# Reading an antibody interface with a Sinorhizobium helix-turn-helix protein

The target, a helix-turn-helix domain-containing protein from Sinorhizobium: MRRSQADKDVDATVGTNIRRFREISGISQKKLGDAIGVTFQQVQKYESGKDRISASKLVETARALGCDLNSLFAGIEIGDVTLAFPDHSTAALKLAANFDRIASSEQRAAIVLLVAALATPKNKPQLGIGPFRHWQFRDELSRSAA

The starting binder, an antibody Fv: VH: QVQLQESGPGLVKPSETLSLTCTVSGFDIDDVFIHWVRQAPGKGLEWLGVISDERDTYYNTPFTSRLTISVDTSKNQFSLKLSSVTAADTAVYYCARIADRNNWHWGQGTLVTVSS VL: EIVLTQSPDFQSVTPKEKVTITCRASQSVSKFLHWYQQKPDQSPKLLIKHVSELVSGIPSRFSGSGSGTDFTLTINSLEAEDAATYYCQQIFYKPPTFGQGTKLEIK

Backbone model:
């Protein structure tokens, strides 16, 4: 089955992110291949974007590298939004996950207001992947400031 | 057990080439990243460069014209060469291995003095 | 190049006291921030990797916290053997960089 150019561009970006986080973690291509059940030659194909990586293998890759799965999608554009590497503490991630499980919209709104009132203003955020330093994924619950 | 041992000349004259080796054991030399870091007397740590499992090298910007990092797999040795040295290159030089999710293992270091 | 700024440069501390050392990055380094201890004439010793992961064999009085640009190393009950220079390191961007160091002495 042939990939479109857009598919190849996405696969190349994912491959670049795999290579980046593998190198940051000091894990060889052979060790990554062993961890996810493929040859190191297959790891090379994933990292170059020559082969697409299945979702299940991508999850295994994130686990083996000790990074968040979202980090492997950094730099992919969806409309006018560029996905960014998450820069949140573990506690912030747990809070976010539990927030979506709150059934009451009034309670969710109250929590948003409380957090906003307690938060200090931030400088322009810098995300940990070079060319993506200025983007954050916008939350659906973000306030309409304008 | 993992071991890294730096060795070198101890004393190098200005304008000459500093040449160091890092002899390694206890791990597969083809499965690791080797970093070089130096520390001038009384100063902080300065990162010099890295050689990857794929043998790609990356050098810190101030050293790109003077630094070469290489490997001799048959001898279990990594090498560092720094050309055109000055007194500012006097430092303890370390090699370090990254293992298993950023477990950094450092050698003991070797002092190199650049002096006439 | 990512600049890591540690604070304080030097601190003299009473045994059993809590010690806090900070490291501020010029840009976000996510969770790829490590802490080292270095005693005179020794190589650096990794204490904490990825902000808060305590390395095997390191006493539990050491802890790390933070994210993005602001990080903290904490020693909850200082021991005499903890007198050393402490460095933070980021590995998220090439080249990896170190903070300037914090020298810790016992009163």
């Amino acid at each position: 089955m042939r990939r479109s150019q857009a598919d190849k561009d996405v696969d190349a970006t994912v491959g670049t992110n795999i290579r980046r986080f593998r190198e940051i973690s000091g894990i060889s291509q052979k060790k990554l291949g062993d961890a996810i059940g493929v040859t190191f030659q297959q790891v090379q194909k994933y990292e170059s974007g020559k082969d697409r990586i299945s979702a299940s293998k991508l999850v295994e890759t994130a686990r083996a590298l000790g990074c968040d799965l979202n980090s492997l999608f950094a730099g992919i554009e969806i409309g006018d939004v560029t996905l960014a590497f998450p820069d949140h503490s573990t506690a912030a991630l747990k809070l976010a996950a539990n927030f979506d499980r709150i059934a009451s919209s009034e309670q969710r709104a109250a929590i948003v207001l409380l957090v906003a009132a307690l938060a200090t203003p931030k400088n322009k955020p810098q995300l940990g992947i070079g060319p993506f330093r200025h983007w954050q994924f916008r939350d659906e619950l973000s306030r309409s400031a304008a | 057990q993992v071991q890294l041992q730096e060795s070198g000349p101890g004393l190098v004259k200005p304008s000459e080439t500093l040449s160091l080796t890092c002899t390694v054991s206890g791990f597969d030399i083809d499965d690791v990243f080797i970093h070089w870091v130096r520390q001038a007397p009384g100063k902080g740590l300065e990162w010099l460069g890295v050689i990857s499992d794929e043998r790609d090298t990356y050098y810190n910007t101030p050293f790109t014209s003077r630094l070469t990092i290489s490997v001799d797999t048959s001898k279990n040795q990594f090498s560092l060469k720094l050309s055109s040295v000055t007194a500012a290159d006097t430092a303890v030089y370390y090699c370090a291995r990254i293992a298993d999710r950023n477990n950094w293992h450092w050698g003991q270091g070797t002092l190199v003095t650049v002096s006439s | 190049e990512i600049v890591l700024t540690q604070s304080p440069d030097f601190q003299s501390v009473t045994p059993k006291e809590k010690v806090t050392i900070t490291c501020r990055a010029s840009q976000s380094v996510s969770k790829f921030l490590h802490w080292y201890q270095q005693k005179p004439d020794q190589s650096p010793k990794l204490l904490i990797k990825h902000v808060s992961e305590l390395v095997s064999g390191i006493p539990s009085r050491f802890s790390g916290s933070g994210s993005g640009t602001d990080f903290t190393l904490t020693i909850n009950s200082l021991e005499a053997e903890d007198a050393a220079t402490y460095y933070c390191q980021q590995i998220f961007y090439k080249p990896p960089t170190f903070g300037q160091g914090t020298k810790l002495e016992i009163k």

The site centered on target Arg19 through Lys31, where a helix bearing Phe21 and Ile24 turned through Gly26 into a second helix. Stretches around target Leu65 and Phe85 completed it. Numbering is sequential along each chain, and binder residues are marked heavy-chain or light-chain. Every structure and effect on binding described here was computed, not measured.

## Candidate 1

Heavy-chain serine 52 to threonine and glutamate 54 to leucine were together predicted to be strongly stabilizing for binding, relative to the start. Heavy-chain Glu54 had formed salt bridges with target Arg19 and Arg22 and a hydrogen bond with Gln29, but lay near target Glu23 and Glu47. In a shifted pose, the leucine simply rested against Gln29, while the threonine grazed Glu23.

Relief of charge repulsion may have outweighed the lost bonds, although neither replacement was tested alone. This became the running best.

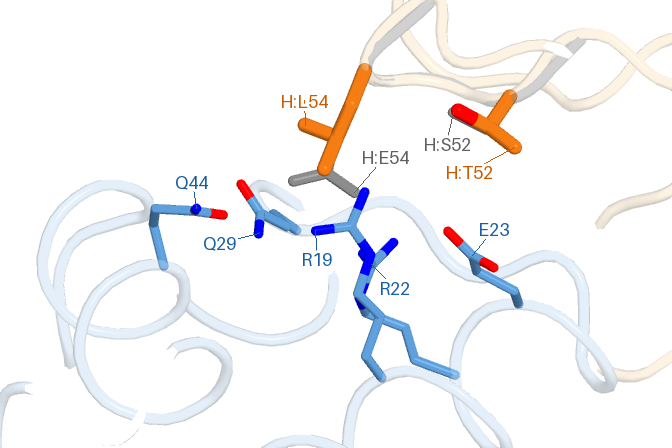
Heavy-chain glutamate 54 to leucine and serine 52 to threonine near target Arg19, Arg22, Glu23 and Gln29, with the old binder laid onto the new pose (old side chains gray, new ones orange, target blue). Only one of the repeated predictions is pictured each time, with dashes for its possible hydrogen bonds; the text counts only contacts that most of the models share.

## Candidate 2

For heavy-chain arginine 101 to isoleucine, the computed call was worse. The arginine had made a backbone-to-backbone hydrogen bond with target Ser25 and lain against Gly66. The pose moved, and the isoleucine met target Ile27 and Leu65 instead. Hydrophobic contact apparently did not repay what was lost, and the arginine stayed.

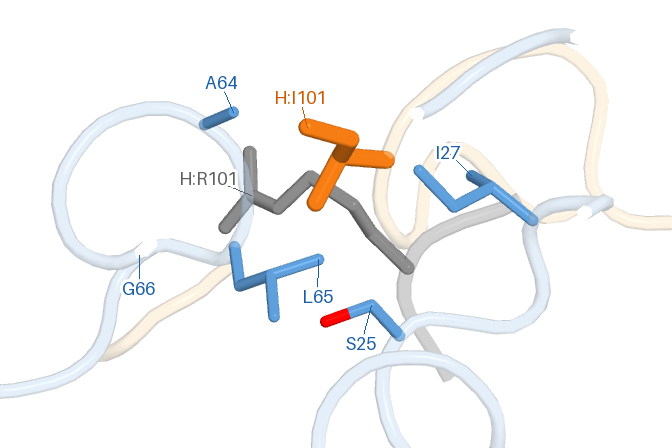
Heavy-chain arginine 101 to isoleucine, beside target Ser25, Ile27, Leu65 and Gly66.

## Candidate 3

Light-chain phenylalanine 32 to tyrosine, placed in the running best, seemed favorable to predicted binding. Both rings sat against target Phe21 and Ile24, so the local contacts did not explain the gain. The pose shifted, however: light-chain Ser30 gained a hydrogen bond to the backbone of target Pro86, and light-chain Ser67 reached target Ser89. The added hydroxyl may therefore have acted indirectly. The tyrosine was carried forward.

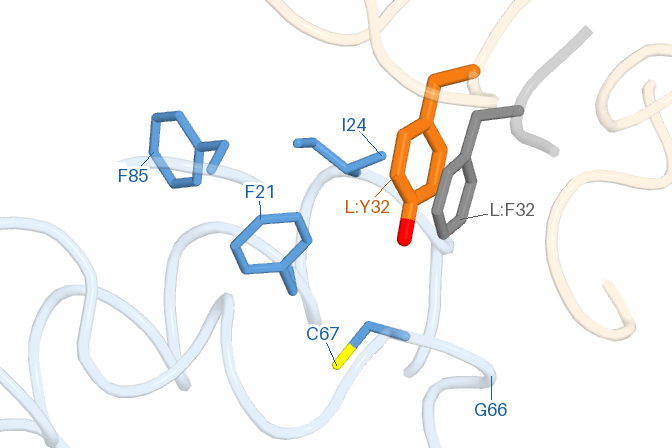
Light-chain phenylalanine 32 to tyrosine, with target Phe21, Ile24 and Phe85.

## Candidate 4

After heavy-chain arginine 101 to lysine, with light-chain isoleucine 91 to valine and proline 96 to tyrosine, the modelled interface was plausibly as stable as before. The arginine had by now settled against target Ile27 and Leu65, whereas the lysine only brushed that region. The shorter valine loosened contact with target Ile24, which the tyrosine just reached. Small losses and gains may have cancelled, and nothing was kept.

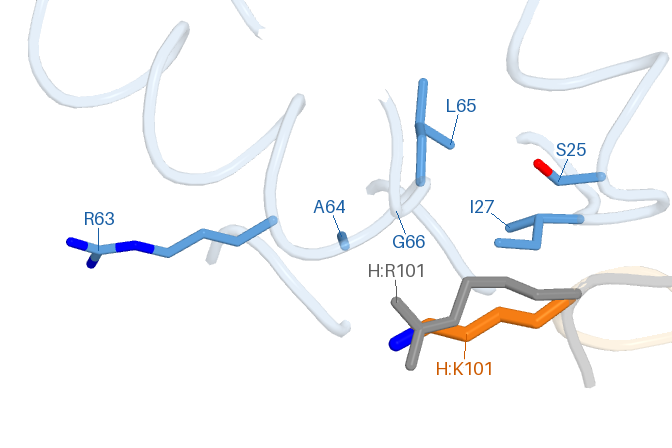
Heavy-chain arginine 101 to lysine, near target Ser25, Ile27, Arg63 and Leu65.

## Candidate 5

Against the running best, heavy-chain phenylalanine 33 to tryptophan and light-chain phenylalanine 92 to valine were predicted to leave a far poorer binder. Heavy-chain Phe33 had covered target Glu23, Gly26 and Ile27, while light-chain Phe92 had met target Phe21 and Phe85. The candidate could not be placed reliably and was dropped. Crowding at the turn or lost aromatic packing could have been responsible.

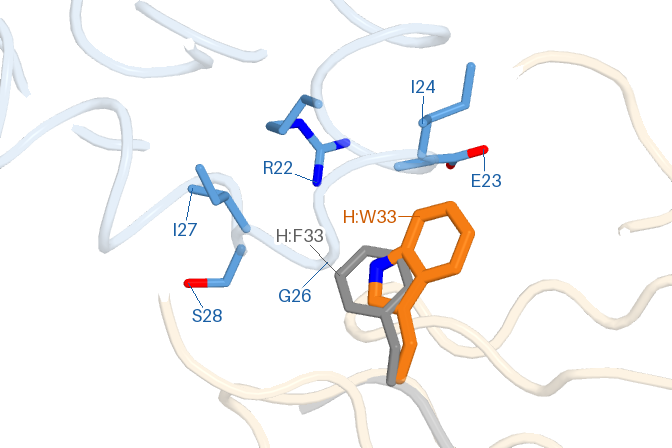
Heavy-chain phenylalanine 33 to tryptophan, laid onto the earlier pose beside target Glu23, Gly26 and Ile27.

## Candidate 6

Heavy-chain aspartate 53 to glutamate, with light-chain lysine 31 to serine and tyrosine 93 to histidine, drew a computed verdict of destabilizing. The glutamate preserved the aspartate's contacts, including a salt bridge with target Arg22, and the histidine skimmed target Arg20 as the tyrosine had. The serine lost the lysine's hydrogen bond to the backbone of target Gly66, the most visible cost though not a proven cause. The running best stood.

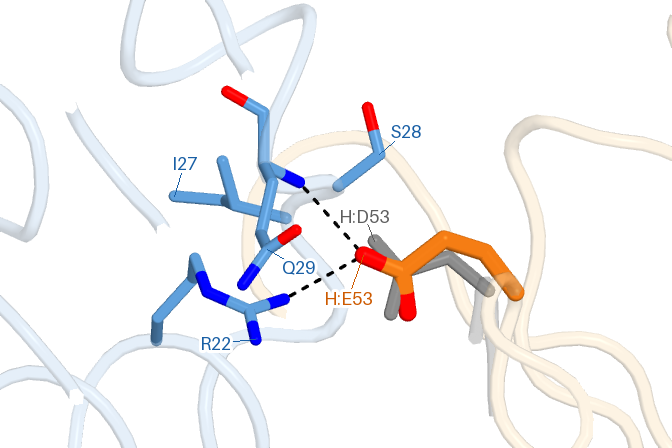
Heavy-chain aspartate 53 to glutamate, with target Arg22, Ser28 and Gln29.

## Candidate 7

For heavy-chain aspartate 53 to serine, with light-chain serine 30 to threonine and isoleucine 91 to tyrosine, the predicted call was much worse. No trustworthy pose emerged. An uncharged serine could not reproduce the salt bridge with target Arg22, and tyrosine may have been too bulky beside target Ile24. All three replacements were discarded.

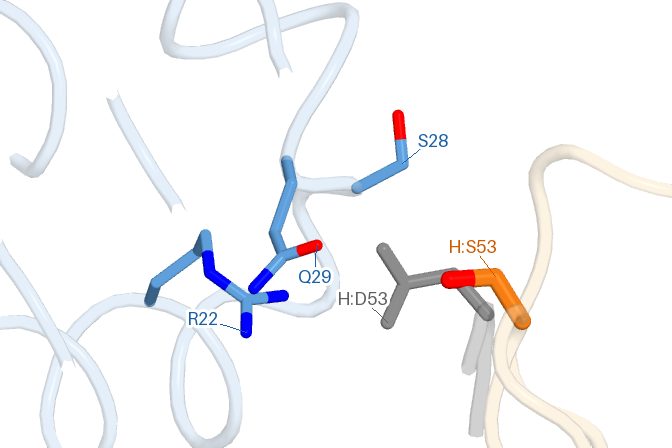
Heavy-chain aspartate 53 to serine, near target Arg22, Ser28 and Gln29.

## Candidate 8

Heavy-chain asparagine 102 to leucine, with light-chain serine 30 to methionine and tyrosine 93 to arginine, seemed unfavorable to modelled binding. The leucine traded hydrogen bonds to the backbone of target Ile24 and Ser25 for packing, as the methionine did at target Pro86. The arginine brought positive charge close to target Arg20, and light-chain Lys31 lost its bond to target Gly66. Both repulsion and unpartnered backbone groups could have hurt. None was retained.

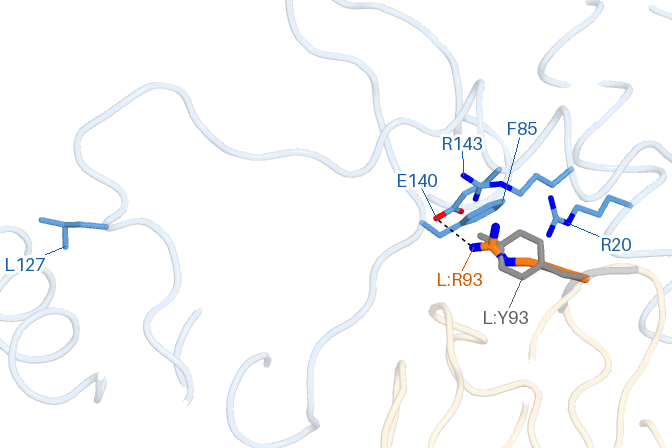
Light-chain tyrosine 93 to arginine, beside target Arg20 and Phe85.

## Candidate 9

After heavy-chain isoleucine 98 to asparagine, with light-chain isoleucine 91 to threonine and proline 96 to tyrosine, the computed interface was plausibly more stable. Heavy-chain Ile98 had leaned on target Gly26, whereas the asparagine hydrogen-bonded to the backbone of target Ile24. The threonine touched Ile24 only lightly, as did the tyrosine, which also skimmed target Glu23.

An amide suits the end of a helix, where backbone carbonyls lack their usual partners, but its contribution was not isolated. All three entered the running best.

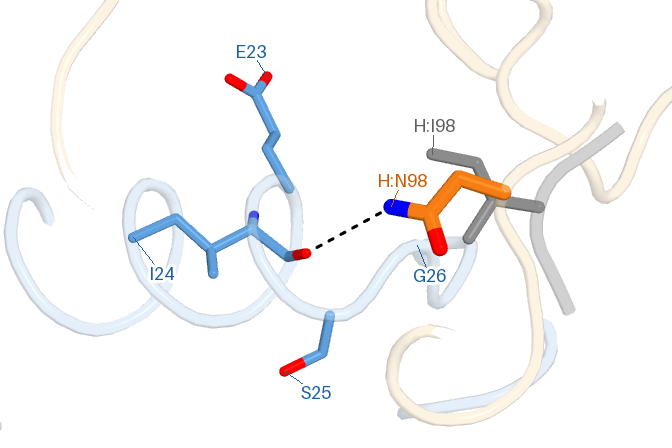
Heavy-chain isoleucine 98 to asparagine, alongside target Glu23 through Gly26.

## Candidate 10

Heavy-chain aspartate 53 to glutamate, asparagine 98 to valine and arginine 101 to isoleucine were predicted to leave a poorer binder than the running best. The glutamate again preserved its contacts. The hydrophobic replacements gave up hydrogen bonds to the target backbone at Ile24, Ser25 and Arg63, and heavy-chain Asp100 lost its salt bridge with target Lys31. As in candidate 2, polar contacts appeared to serve this loop better. The candidate was set aside.

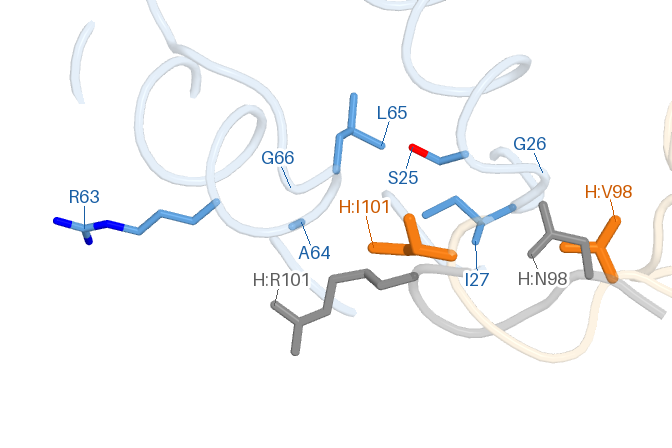
Heavy-chain arginine 101 to isoleucine and asparagine 98 to valine, with target Ser25, Gly26, Arg63 and Leu65.

## Candidate 11

Heavy-chain asparagine 98 to serine, with light-chain tyrosine 32 to asparagine and tyrosine 96 to methionine, drew a predicted verdict of strongly destabilizing. The serine lost the bond to target Ile24, light-chain Asn32 surrendered most of the ring's contact with target Phe21 and Ile24, and the methionine found no steady partner. The pose also moved. Loosening several contacts around Ile24 at once probably mattered, and nothing was adopted.

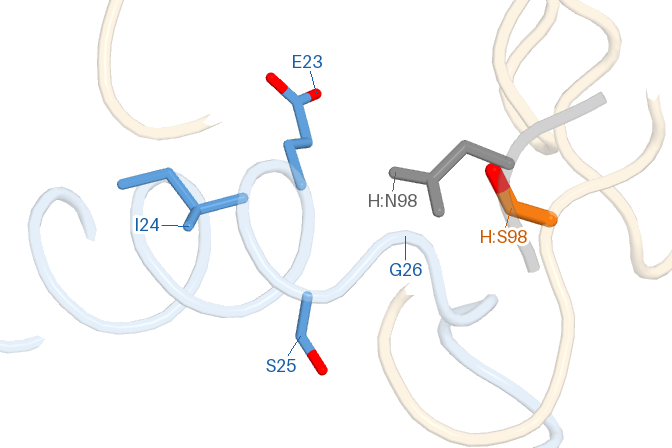
Heavy-chain asparagine 98 to serine, alongside target Glu23 through Gly26.

## Candidate 12

For heavy-chain aspartate 31 to tryptophan and light-chain threonine 91 to histidine, the computed call was no real difference. The tryptophan gave up a hydrogen bond to target Ser28 but reached target Lys30 and Phe40. The histidine nestled against target Ile24 and bonded to its backbone. These gains may only have offset the losses, so the running best was unchanged.

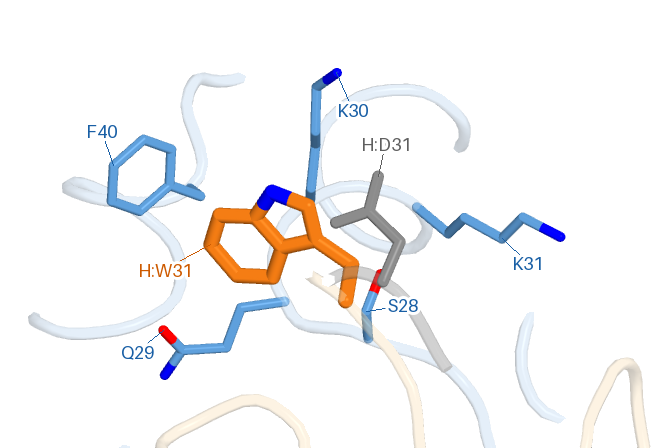
Heavy-chain aspartate 31 to tryptophan, near target Ser28, Lys30, Lys31 and Phe40.

## Candidate 13

Heavy-chain aspartate 53 to serine and asparagine 102 to glycine, with light-chain tyrosine 96 to proline, seemed highly unfavorable to predicted binding. The replacements removed side chains that had bonded to target Arg22 and the Ile24 backbone, and no dependable pose remained. Heavy-chain Ser53 was shared with candidate 7, making it a suspect, though it never appeared alone. The running best held.

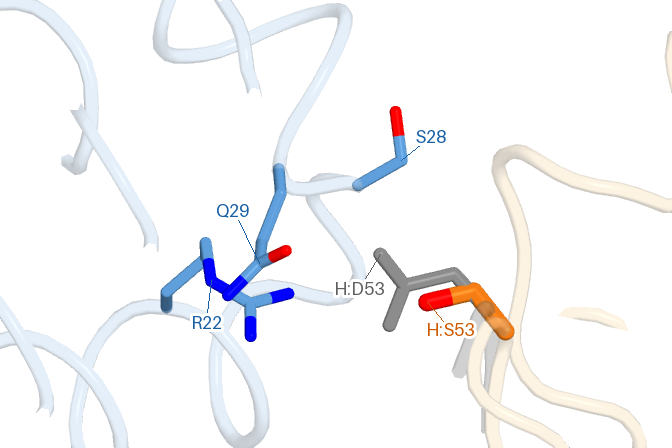
Heavy-chain aspartate 53 to serine, laid onto the earlier pose beside target Arg22, Ser28 and Gln29.

## Candidate 14

After heavy-chain leucine 54 to valine and aspartate 56 to lysine, the modelled interface was plausibly as stable as before. The valine still lay against target Gln29. The charge reversal exchanged one like-charged neighbor, target Glu23, for another, Arg19, perhaps an even trade. Heavy-chain Asn98 lost its bond to target Ile24 with no net penalty, a caution against crediting that bond too heavily. Neither replacement was kept.

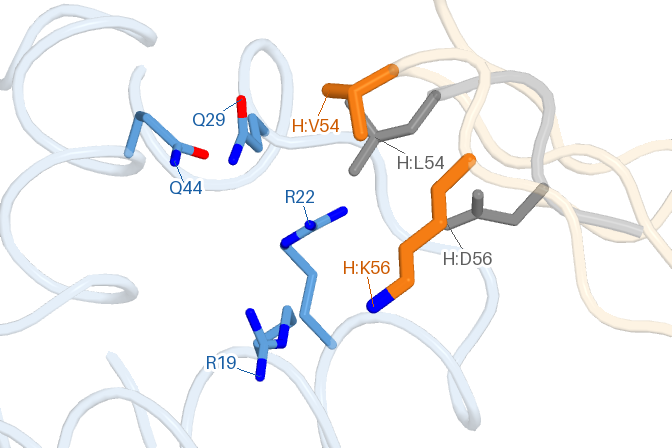
Heavy-chain leucine 54 to valine and aspartate 56 to lysine, with target Arg19, Arg22 and Gln29.

## Candidate 15

Against the running best, heavy-chain alanine 99 to valine and aspartate 100 to glutamate, with light-chain phenylalanine 92 to glycine, were predicted to leave a poorer binder. The valine, like the alanine, scarcely met the target. Despite keeping its charge, the glutamate lost the salt bridge with target Lys31 and a backbone bond with Gly26. The glycine retained a backbone hydrogen bond to target Arg20 but offered no ring to Phe21 and Phe85. Either loss could have explained the decline, and the candidate was dropped.

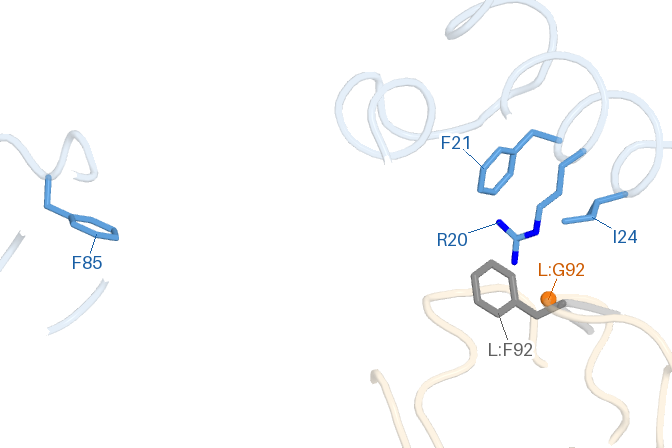
Light-chain phenylalanine 92 to glycine, beside target Arg20, Phe21 and Phe85.

## What the target asked of a binder

Candidate 9 was the overall best, predicted to bind far better than the start. It carried heavy-chain Thr52, Leu54 and Asn98, and light-chain Tyr32, Thr91 and Tyr96.

Its sequence: VH: QVQLQESGPGLVKPSETLSLTCTVSGFDIDDVFIHWVRQAPGKGLEWLGVITDLRDTYYNTPFTSRLTISVDTSKNQFSLKLSSVTAADTAVYYCARNADRNNWHWGQGTLVTVSS VL: EIVLTQSPDFQSVTPKEKVTITCRASQSVSKYLHWYQQKPDQSPKLLIKHVSELVSGIPSRFSGSGSGTDFTLTINSLEAEDAATYYCQQTFYKPYTFGQGTKLEIK

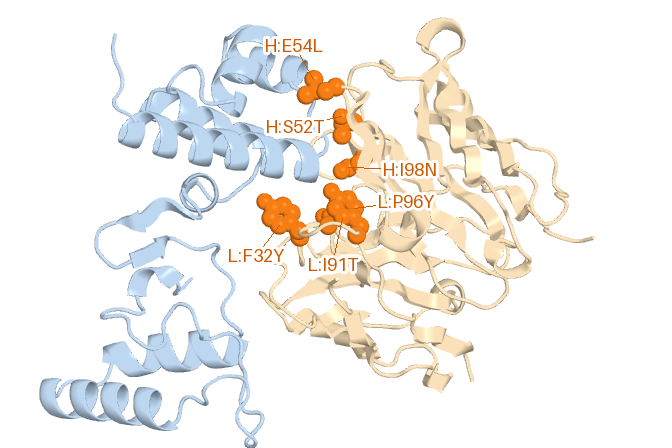
The whole final complex, with the target pale blue, the binder pale orange and side chains that differ from the start as orange spheres.

The predictions favored aromatic rings over the target's hydrophobic patch of Phe21, Ile24 and Phe85, supplied by light-chain Tyr32 and Phe92, with heavy-chain Phe33 covering the nearby turn. They favored hydrogen-bonding partners for the target's exposed backbone: heavy-chain Asn98, Asp100, Arg101 and Asn102, and light-chain Lys31. The best designs also paired heavy-chain Asp53 and Asp100 with target Arg22 and Lys31, respectively, and set an aliphatic side chain at heavy-chain 54 against target Gln29.

The predictions disfavored candidates that removed those rings, lost the acid at heavy-chain 53, made heavy-chain 101 or 102 hydrophobic, or put positive charge beside target Arg20. Only the preferences for light-chain Tyr32 over phenylalanine and heavy-chain Arg101 over isoleucine were tested singly; the rest were inferred from contacts and combined replacements.